# Redesigning a minibinder against LolA, one mutant at a time

The target is the outer membrane lipoprotein carrier protein LolA from *Oceanidesulfovibrio marinus* (possibly one domain of it): MVVAYESAERLSADFFVESCVLTENTIKGHVDLERPRRLRVEFGTPPQKVYMAGGEGQFEYFPNEGKAYRYRDDTSFRPAQAYEIFLGMRRYLAYLRPTAREELGNGLARVRLVPADSLPYVTEVLFDIEEESGWLRRAVVKDADGARLAVIELEGYRRGAQWPEGYFEPPSDARIYTPMVERDFLNTDR

The starting minibinder: GSFKELLAEFLTFQLPSNPKDYVELLKNLKEKGMEDMYGFVVKQFKLKFKEIENYEEVVEFLKKQMVEKVGVSKEKVEEIFKNN

Modelled complex:
């Protein structure tokens, strides 16, 4: 039985997300974590959106616009959720049962899992992990036909990273707003 | 908790503040026979948008799109939102 581990005080990694459930291109980005609560997640290269938490608030920052939305309720913006996805999927292991382990070579192992409570549309989950660290390199969720529902890949792990002061907050010249959805996203007349 | 709830969290984690991406997700879930995920996706939608100034307008948009583009009955949409 294989267990993913989350042990680093400071951690960074690059990620790639692909979903067959959504009609979108692969999203790539970067995650920085400083325990217990500091998180920065960049989406896109160059970043188009940055989640930041654990400094002076919780922010959704848009670098190209020089603006950020500040969220007051920690349930609206979930650094722990991003942390669980990117750093070992520990919550997911509570609901998955390992069925096999295989050595892939190059210091990687593959764990095959199924949902602990049977689901007709998810027949397999694969975790590729680094054998020495237990850190996740790839997770794949497969449907009954063997097609991929969701994929995340993680690479370029660094431990002990250090960041400049203010790194987990928007730049001082960013304009801070209450969150809203622009009406263009709500237009159904046409 | 459940695996379905965690899967919904994963599938919605990266979605921007664009409610149309939730509509597309729900459509694709239907095509894959995953309609029992709808409640968990709506729960994630609510959590993400609840602080937004025009929240009620955004909720009405999603309900309308669920009927018109996803093909969920109006009665079922109301039930999903009431229960999640």
């Amino acid at each position: 039985m294989v267990v993913a581990y989350e042990s680093a005080e400071r951690l960074s990694a690059d990620f790639f997300v692909e979903s067959c459930v959504l009609t979108e291109n692969t999203i790539k980005g970067h995650v920085d974590l400083e325990r217990p609560r500091r998180l920065r997640v960049e989406f896109g290269t160059p970043p188009q959106k940055v989640y930041m938490a654990g400094g002076e608030g919780q922010f959704e920052y848009f670098p190209n616009e020089g603006k950020a939305y500040r969220y007051r309720d920690d349930t609206s913006f979930r650094p722990a959720q991003a942390y669980e996805i990117f750093l070992g999927m520990r919550r997911y292991l509570a609901y998955l049962r390992p069925t096999a382990r295989e050595e892939l070579g190059n210091g990687l192992a593959r764990v095959r899992l199924v949902p602990a409570d049977s689901l007709p549309y998810v027949t397999e989950v694969l975790f590729d992990i680094e054998e020495e660290s237990g850190w996740l390199r790839r997770a794949v969720v497969k449907d009954a036909d063997g097609a991929r529902l969701a994929v995340i890949e993680l690479e370029g792990y660094r431990r002990g990273a250090q960041w400049p002061e203010g790194y987990f907050e928007p730049p001082s010249d960013a304009r801070i707003y209450t969150p809203m959805v622009e009406r263009d996203f709500l237009n159904t007349d046409r | 908790g459940s695996f379905k709830e965690l899967l919904a969290e994963f599938l919605t984690f990266q979605l921007p503040s664009n409610p149309k991406d939730y509509v597309e997700l729900l459509k694709n879930l239907k095509e894959k026979g995953m309609e029992d995920m709808y409640g968990f996706v709506v729960k994630q939608f609510k959590l993400k948008f609840k602080e937004i100034e025009n929240y009620e307008e955004v909720v009405e948009f999603l309900k309308k799109q669920m009927v018109e583009k996803v093909g969920v009955s109006k009665e079922k949409v109301e039930e999903i939102f009431k229960n999640n």

Everything here, structures and binding outcomes alike, was computed rather than measured, and any of it could be wrong.

## 1. Gln14→Met

Gln14→Met: a better binder, by prediction. This mutant replaced the starting design as the template, the running best that each later mutant was built on and compared with.

Residue 14 sits on the binder's first helix. Gln14 lay against the target's Val17 and Ile27, both greasy. Met14 kept Val17 but lost Ile27, while the neighbouring Phe13 picked up the target's Tyr51. A likely reason for the gain is polarity: methionine is about as long as glutamine but has no polar amide to bury against greasy residues.

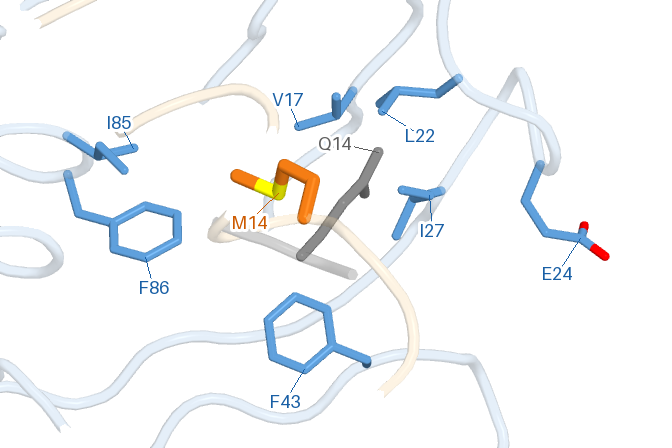
Gln14→Met in close-up, with the old side chain in gray, the new one in orange and the target's residues, including Val17, Ile27 and Phe43, in blue. Each close-up shows one of several predicted models, with close polar atoms joined by dashes; the description keeps to bonds found in a majority of the models.

## 2. Leu7→Asn + Phe49→His

Leu7→Asn + Phe49→His likely disfavors complex formation, and by a wide margin. The template stayed as it was.

Leu7, on helix 1, had only marginal contact with the target's Tyr92 and Ala150, and Asn7 kept just a trace of Tyr92. Phe49, on helix 3, packed against the target's Val181, and His49 scarcely reached it. Both changes put a more polar side chain where a greasy one had been, which probably weakened the fit. They were made together, so the damage can't be divided between them.

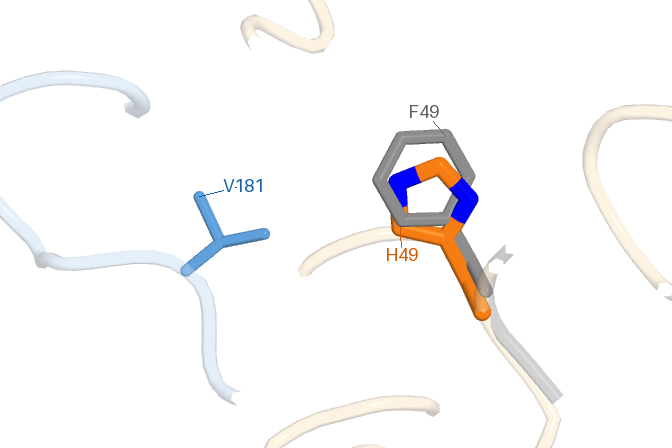
Phe49→His in close-up, with the target's Val181.

## 3. Leu11→Tyr

Provided Leu11→Tyr is present, the binder's hold on the target is predicted to stay about the same. The change was not carried forward.

Leu11, on helix 1, packed against the target's Val21 and Leu22. Tyr11 kept both, added Leu149 and hydrogen bonded to that residue's backbone. Elsewhere, the binder's Leu15 lost Leu22 and its Met37 lost the target's Tyr121. The larger aromatic ring was evidently accommodated, and its new contacts may simply have been offset by those losses.

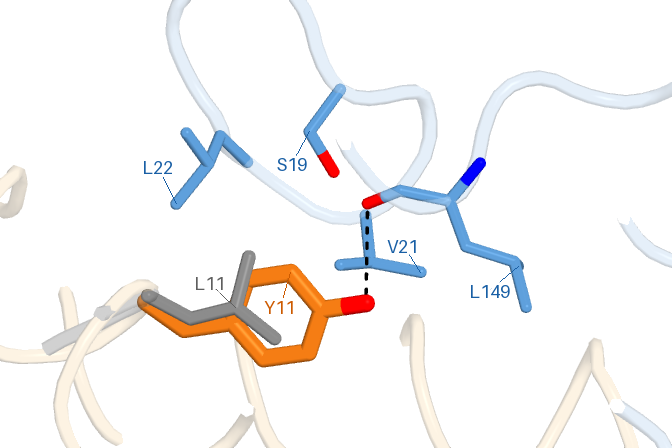
Leu11→Tyr in close-up, with the target's Ser19, Val21, Leu22 and Leu149.

## 4. Ile52→Met

Ile52→Met: no real change in predicted binding. Ile52 stayed in the template.

This residue is in the loop before the binder's last helix, where it packed against the target's Pro179, Met180 and Val181. Met52 held all three and also reached the target's Tyr71. Swapping one greasy side chain for another, longer one probably preserved the character of the contact, and the extra neighbour brought no visible benefit.

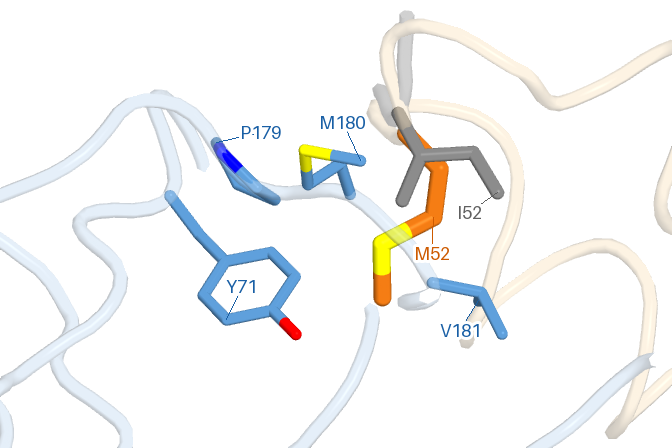
Ile52→Met in close-up, with the target's Tyr71, Pro179, Met180 and Val181.

## 5. Phe13→Leu + Leu25→Lys

Phe13→Leu + Leu25→Lys likely disfavors complex formation, again strongly. Neither change was kept.

Phe13, on helix 1, sat in a greasy pocket lined by the target's Phe43, Tyr51, Ala82, Ile85 and Phe86. Leu13 held on to Ala82 and Phe86 and touched Tyr83, but lost the other three. On helix 2, Lys25 still packed against the target's Val21, as Leu25 had. Leucine is smaller than phenylalanine and probably filled the pocket less well, while lysine brought a charge to a greasy neighbour. Either could have contributed.

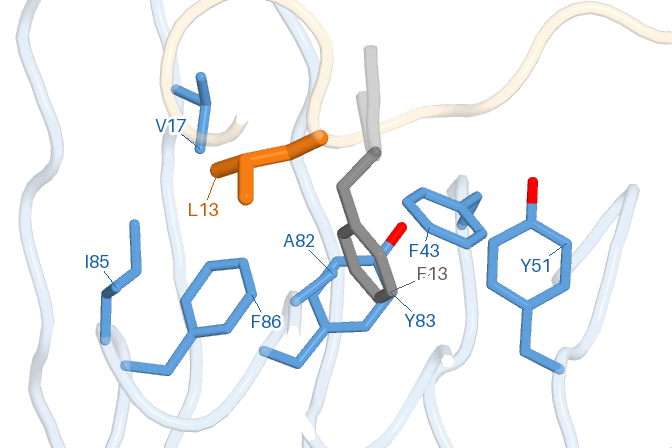
Phe13→Leu in close-up, with target residues including Phe43, Tyr51, Ala82, Ile85 and Phe86.

## 6. Phe13→Tyr + Met34→Gly

Provided Phe13→Tyr + Met34→Gly is present, the binder's hold on the target is expected to loosen considerably. The template kept Phe13 and Met34.

Tyr13 was far from idle. It packed against the target's Tyr51, Phe77, Arg78, Gln81, Ala82 and Ile85, and its side chain hydrogen bonded to the backbone of Arg78. It did lose Phe43 and Phe86. Met34, on helix 3, had packed against the target's Tyr121 and Leu149, and Gly34 touched nothing steadily. Glycine has no side chain to offer there, a probable part of the loss, but the share owed to Tyr13 is unknown.

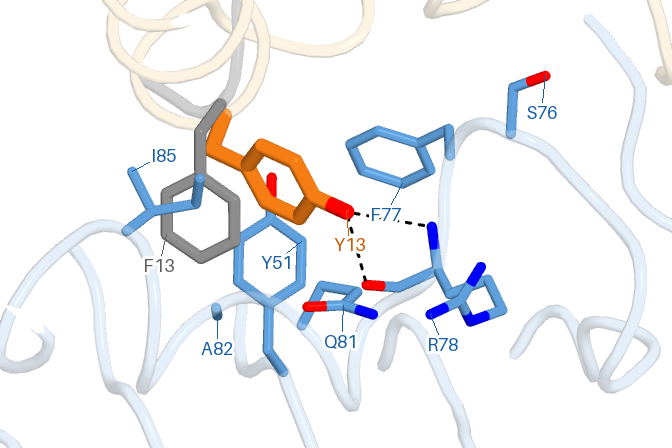
Phe13→Tyr in close-up, with target residues including Tyr51, Phe77, Arg78, Ala82 and Ile85.

## 7. Leu6→Tyr + Lys50→Arg

Leu6→Tyr + Lys50→Arg: no meaningful change in predicted binding. The template was left alone.

Leu6, on helix 1, packed against the target's Arg91, Tyr92 and Tyr95, and its backbone hydrogen bonded to Tyr92. Tyr6 kept only the packing on Tyr92. On helix 3, Lys50 had a salt bridge to the target's Asp73 and a hydrogen bond to Thr75. Arg50 lost both and only grazed Asp74. The contacts lost would suggest a weaker binder, so they don't explain the tie.

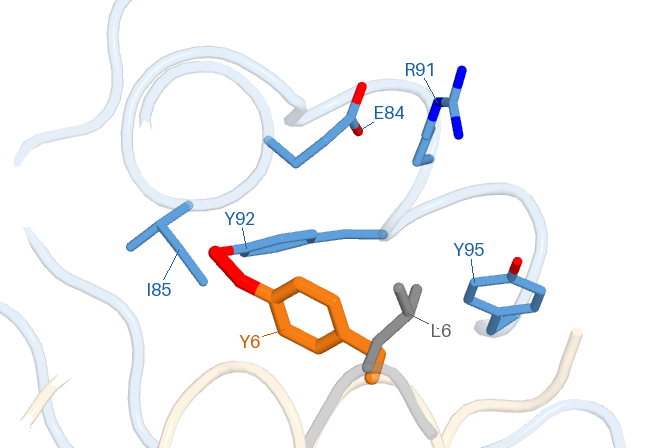
Leu6→Tyr in close-up, with target residues including Arg91, Tyr92 and Tyr95.

## 8. Phe61→Tyr

Phe61→Tyr likely leaves complex formation unaffected. Phe61 remained in the template.

The residue is on the binder's last helix, where Phe61 packed against the target's Leu186 and Thr188. Tyr61 kept Leu186 and lost Thr188. Tyrosine is phenylalanine plus a hydroxyl group, so the aromatic surface facing Leu186 was largely preserved, which may be why so little changed.

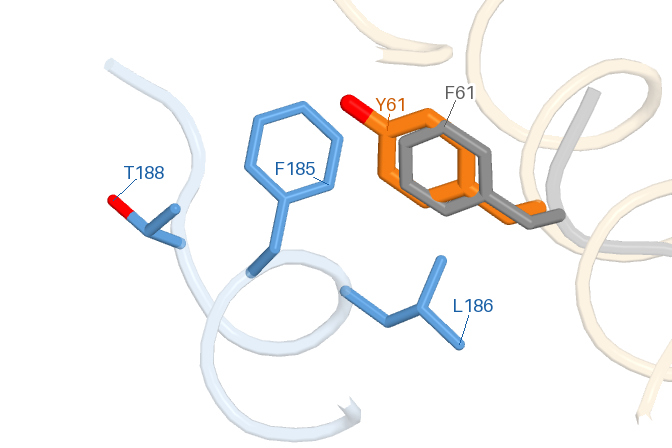
Phe61→Tyr in close-up, with the target's Phe185, Leu186 and Thr188.

## 9. Gly33→Tyr

Provided Gly33→Tyr is present, the binder's hold on the target is predicted to loosen a great deal. Gly33 was retained.

Gly33 is in the loop between helices 2 and 3 and had only slight contact with the target's Tyr121. Tyr33 looked productive by itself: it packed against the target's Val21 and Leu149 and hydrogen bonded to Asp143. But the binder's Phe10 lost Ala150, and its Phe13 lost Phe43 and Phe86. A bulky ring in place of no side chain may have disturbed the fit on helix 1. With a single change, the outcome does belong to Tyr33.

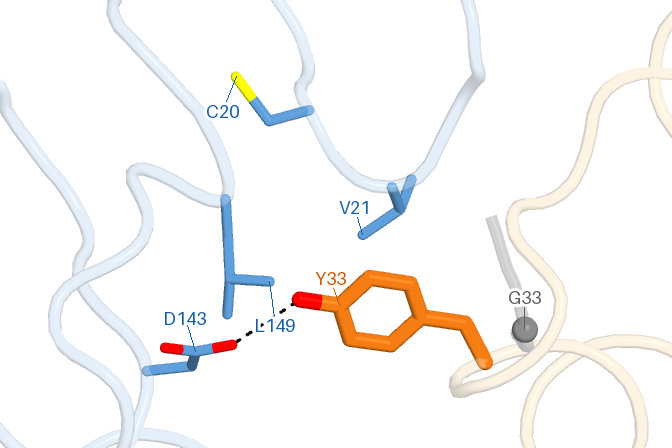
Gly33→Tyr in close-up, with the old binder laid onto the new pose and the target's Cys20, Val21, Asp143 and Leu149.

## 10. Lys4→Met + Phe13→Met

Lys4→Met + Phe13→Met: about the same binder, by prediction. Neither change went forward.

Both residues are on helix 1. Met4 packed against the target's Leu119 just as Lys4 had. Met13 kept Ala82, Ile85 and Phe86 but lost Phe43 and Tyr51. The binder's Met14, meanwhile, gained Leu22 and Ile27. Methionine is greasy and longer than leucine, so it may fill the pocket around residue 13 tolerably, though Met4 could also have compensated for a loss there.

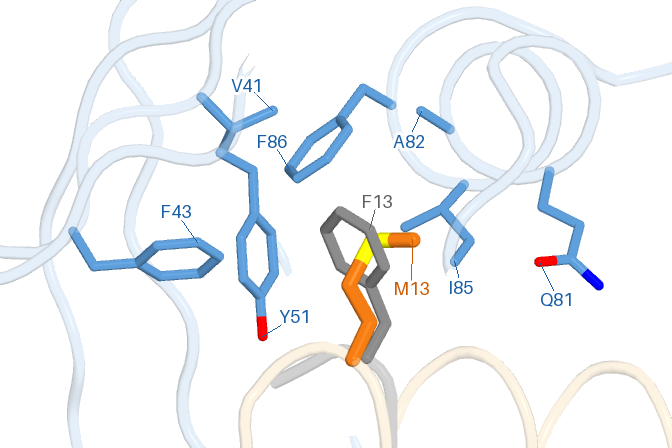
Phe13→Met in close-up, with target residues including Phe43, Tyr51, Ala82, Ile85 and Phe86.

## 11. Asp21→Tyr + Glu57→Asp

Asp21→Tyr + Glu57→Asp likely favors complex formation. Both changes joined Met14 in the template.

Asp21, on helix 2, had no steady contact with the target, whereas Tyr21 packed against the target's Thr23. On the last helix, Glu57 had a salt bridge to the target's Arg183 and packed on Leu186. Asp57 lost the salt bridge and scarcely met Leu186. From the contacts, Tyr21 looks the likelier source of the gain, since its larger side chain found a neighbour. No mutant separated the two, so that remains a guess.

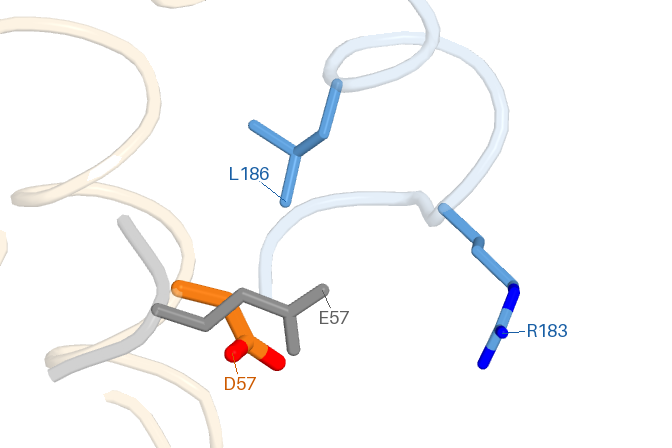
Glu57→Asp in close-up, with the target's Arg183 and Leu186.

## 12. Leu47→Ile + Lys50→Glu

Provided Leu47→Ile + Lys50→Glu is present, the binder's hold on the target is expected to loosen. The template did not change.

Both residues are on helix 3. Ile47 packed against the target's Ser76, which Leu47 had only brushed. Glu50 gave up the salt bridge to the target's Asp73 and the hydrogen bond to Thr75, and hydrogen bonded to Ser76 instead. Glutamate carries the same negative charge as Asp73, so repulsion is a plausible cause. Arg50, which kept the positive charge, had come out level in its own pairing.

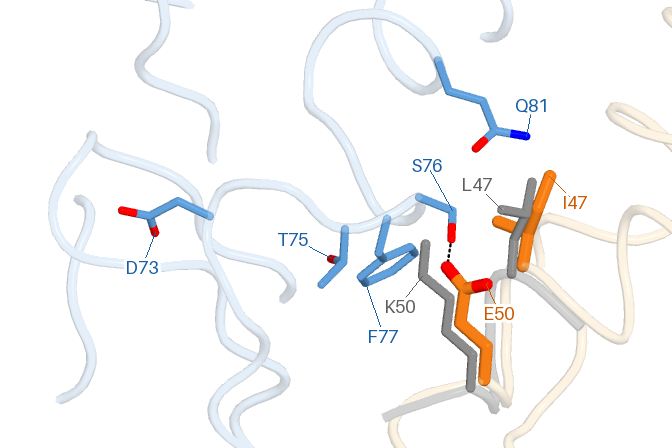
Leu47→Ile + Lys50→Glu in close-up, with target residues including Asp73, Thr75 and Ser76.

## 13. Leu15→Trp + Pro19→Trp

Leu15→Trp + Pro19→Trp: a worse binder, by prediction. Both were dropped.

Leu15 is in the loop after helix 1, and its backbone hydrogen bonded to the target's Lys49. Trp15 packed against Ile27 but lost that bond. Trp19, at the start of helix 2, kept Pro19's contacts with the target's Val181 and Phe185 and added Leu186. Elsewhere, the binder's Phe13 lost Phe43 and its Met37 lost Tyr121. Two much bulkier side chains may have cost more fit than they added, but which one mattered is unclear.

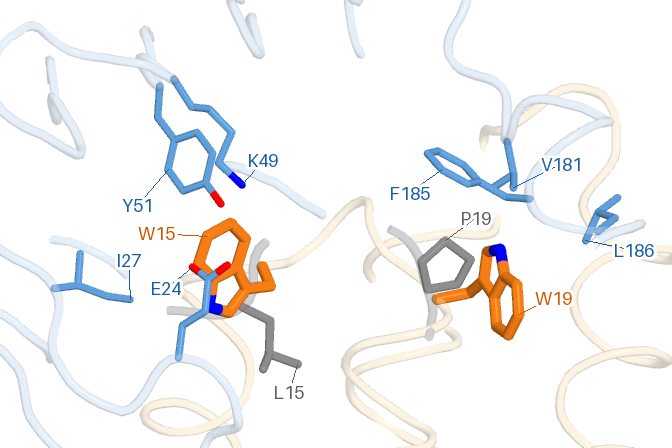
Leu15→Trp + Pro19→Trp in close-up, with target residues including Ile27, Lys49, Val181, Phe185 and Leu186.

## 14. Glu9→Arg + Asn28→Arg

Glu9→Arg + Asn28→Arg likely disfavors complex formation. The template kept Glu9 and Asn28.

On helix 1, Glu9 had a salt bridge to the target's Arg91. Arg9, with its charge reversed, paired with the target's Glu84 and packed on Gln81. On helix 2, the side chain of Asn28 hydrogen bonded to the backbone of the target's Val21. Arg28 still packed there but lost the bond. Placing positive charge near Arg91 is a plausible cost, as is losing the Asn28 bond, and the two can't be told apart.

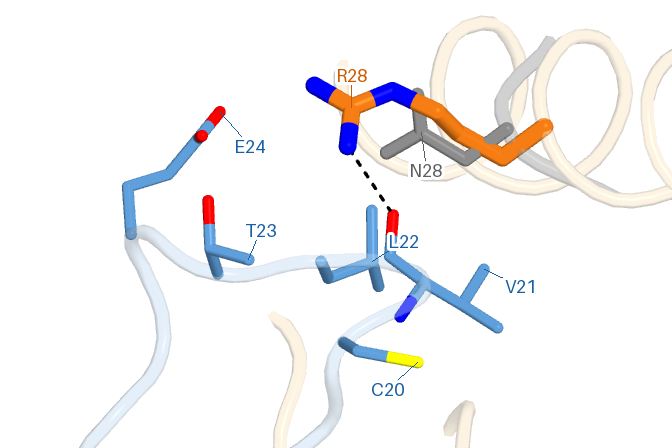
Asn28→Arg in close-up, with target residues including Val21, Leu22 and Thr23.

## 15. Leu15→Glu + Glu24→Asp

Provided Leu15→Glu + Glu24→Asp is present, the binder's hold on the target is predicted to loosen a great deal. Neither was adopted.

Glu15 exchanged the backbone hydrogen bond to the target's Lys49 for a salt bridge with the same residue, which on paper looks like a fair trade. Residue 24, on helix 2, made only marginal contact either way. The binder's Leu11 lost Leu22, and its Phe13 lost Tyr51. The contacts at the changed positions don't account for so large a drop.

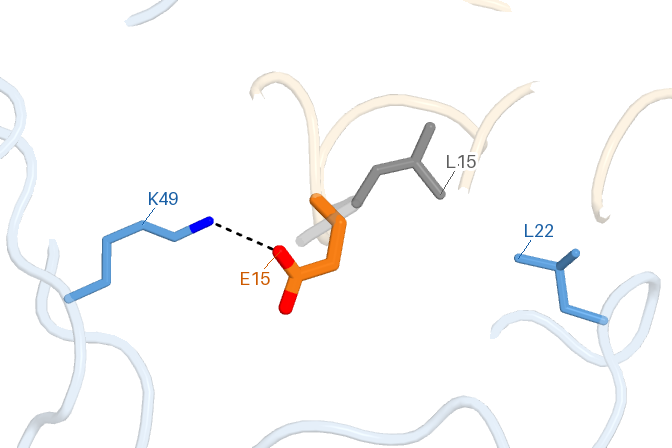
Leu15→Glu in close-up, with the target's Leu22 and Lys49.

## 16. Leu11→Val + Asp36→Leu

Leu11→Val + Asp36→Leu: a worse binder, by prediction. The template kept Leu11 and Asp36.

Val11 had only weak contact with the target's Val21 and Leu22, where Leu11 had packed firmly. On helix 3, Asp36 had hydrogen bonded to the target's Tyr121 and packed on it, and Leu36 hardly reached it. Valine is shorter than leucine, and leucine can't replace aspartate's hydrogen bond, so both changes are plausible contributors.

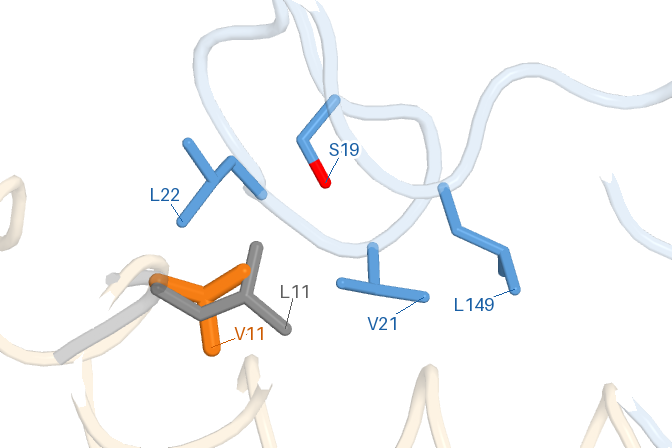
Leu11→Val in close-up, with the target's Ser19, Val21, Leu22 and Leu149.

## The final design and what LolA wants from a binder

The best design carries Gln14→Met, Asp21→Tyr and Glu57→Asp, and is predicted to bind far better than the starting one: GSFKELLAEFLTFMLPSNPKYYVELLKNLKEKGMEDMYGFVVKQFKLKFKEIENYEDVVEFLKKQMVEKVGVSKEKVEEIFKNN

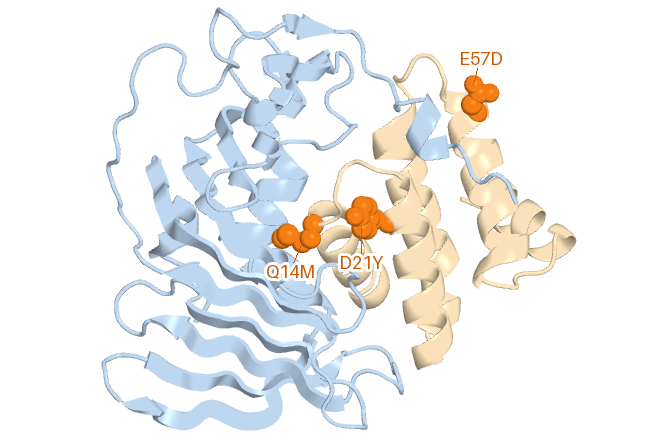
The whole final complex, with the target in pale blue, the binder in pale orange and the side chains that differ from the start as orange spheres.

The predictions favor a greasy first helix. Position 14 suits methionine over glutamine, the clearest gain here because it was tested alone. Position 13 sits in a large greasy pocket. Phenylalanine is the safe choice and methionine was tolerated, while the mutants with leucine or tyrosine did much worse, each alongside a second change. Position 11 accepted leucine or tyrosine, and shorter valine appeared only in a weaker pair.

Around the edges, they favor matching charge and polarity: a negative residue at 9 facing the target's Arg91, a positive one at 50 near Asp73, and Asn28 and Asp36 for their hydrogen bonds. All of these were tested only in pairs. Tyrosine at 21 looks useful, with the credit shared with Asp57. Greasy or aromatic side chains suit 52 and 61, where methionine and tyrosine made no difference.

What to avoid is bulk at Gly33, the one large loss that belongs to a single change. It's also wise to be wary of replacing Leu15, since both mutants that did so came out worse, and of polar swaps at 7 and 49. New contacts alone are a poor guide: Tyr33 and Glu15 both made them, in mutants predicted to bind much worse.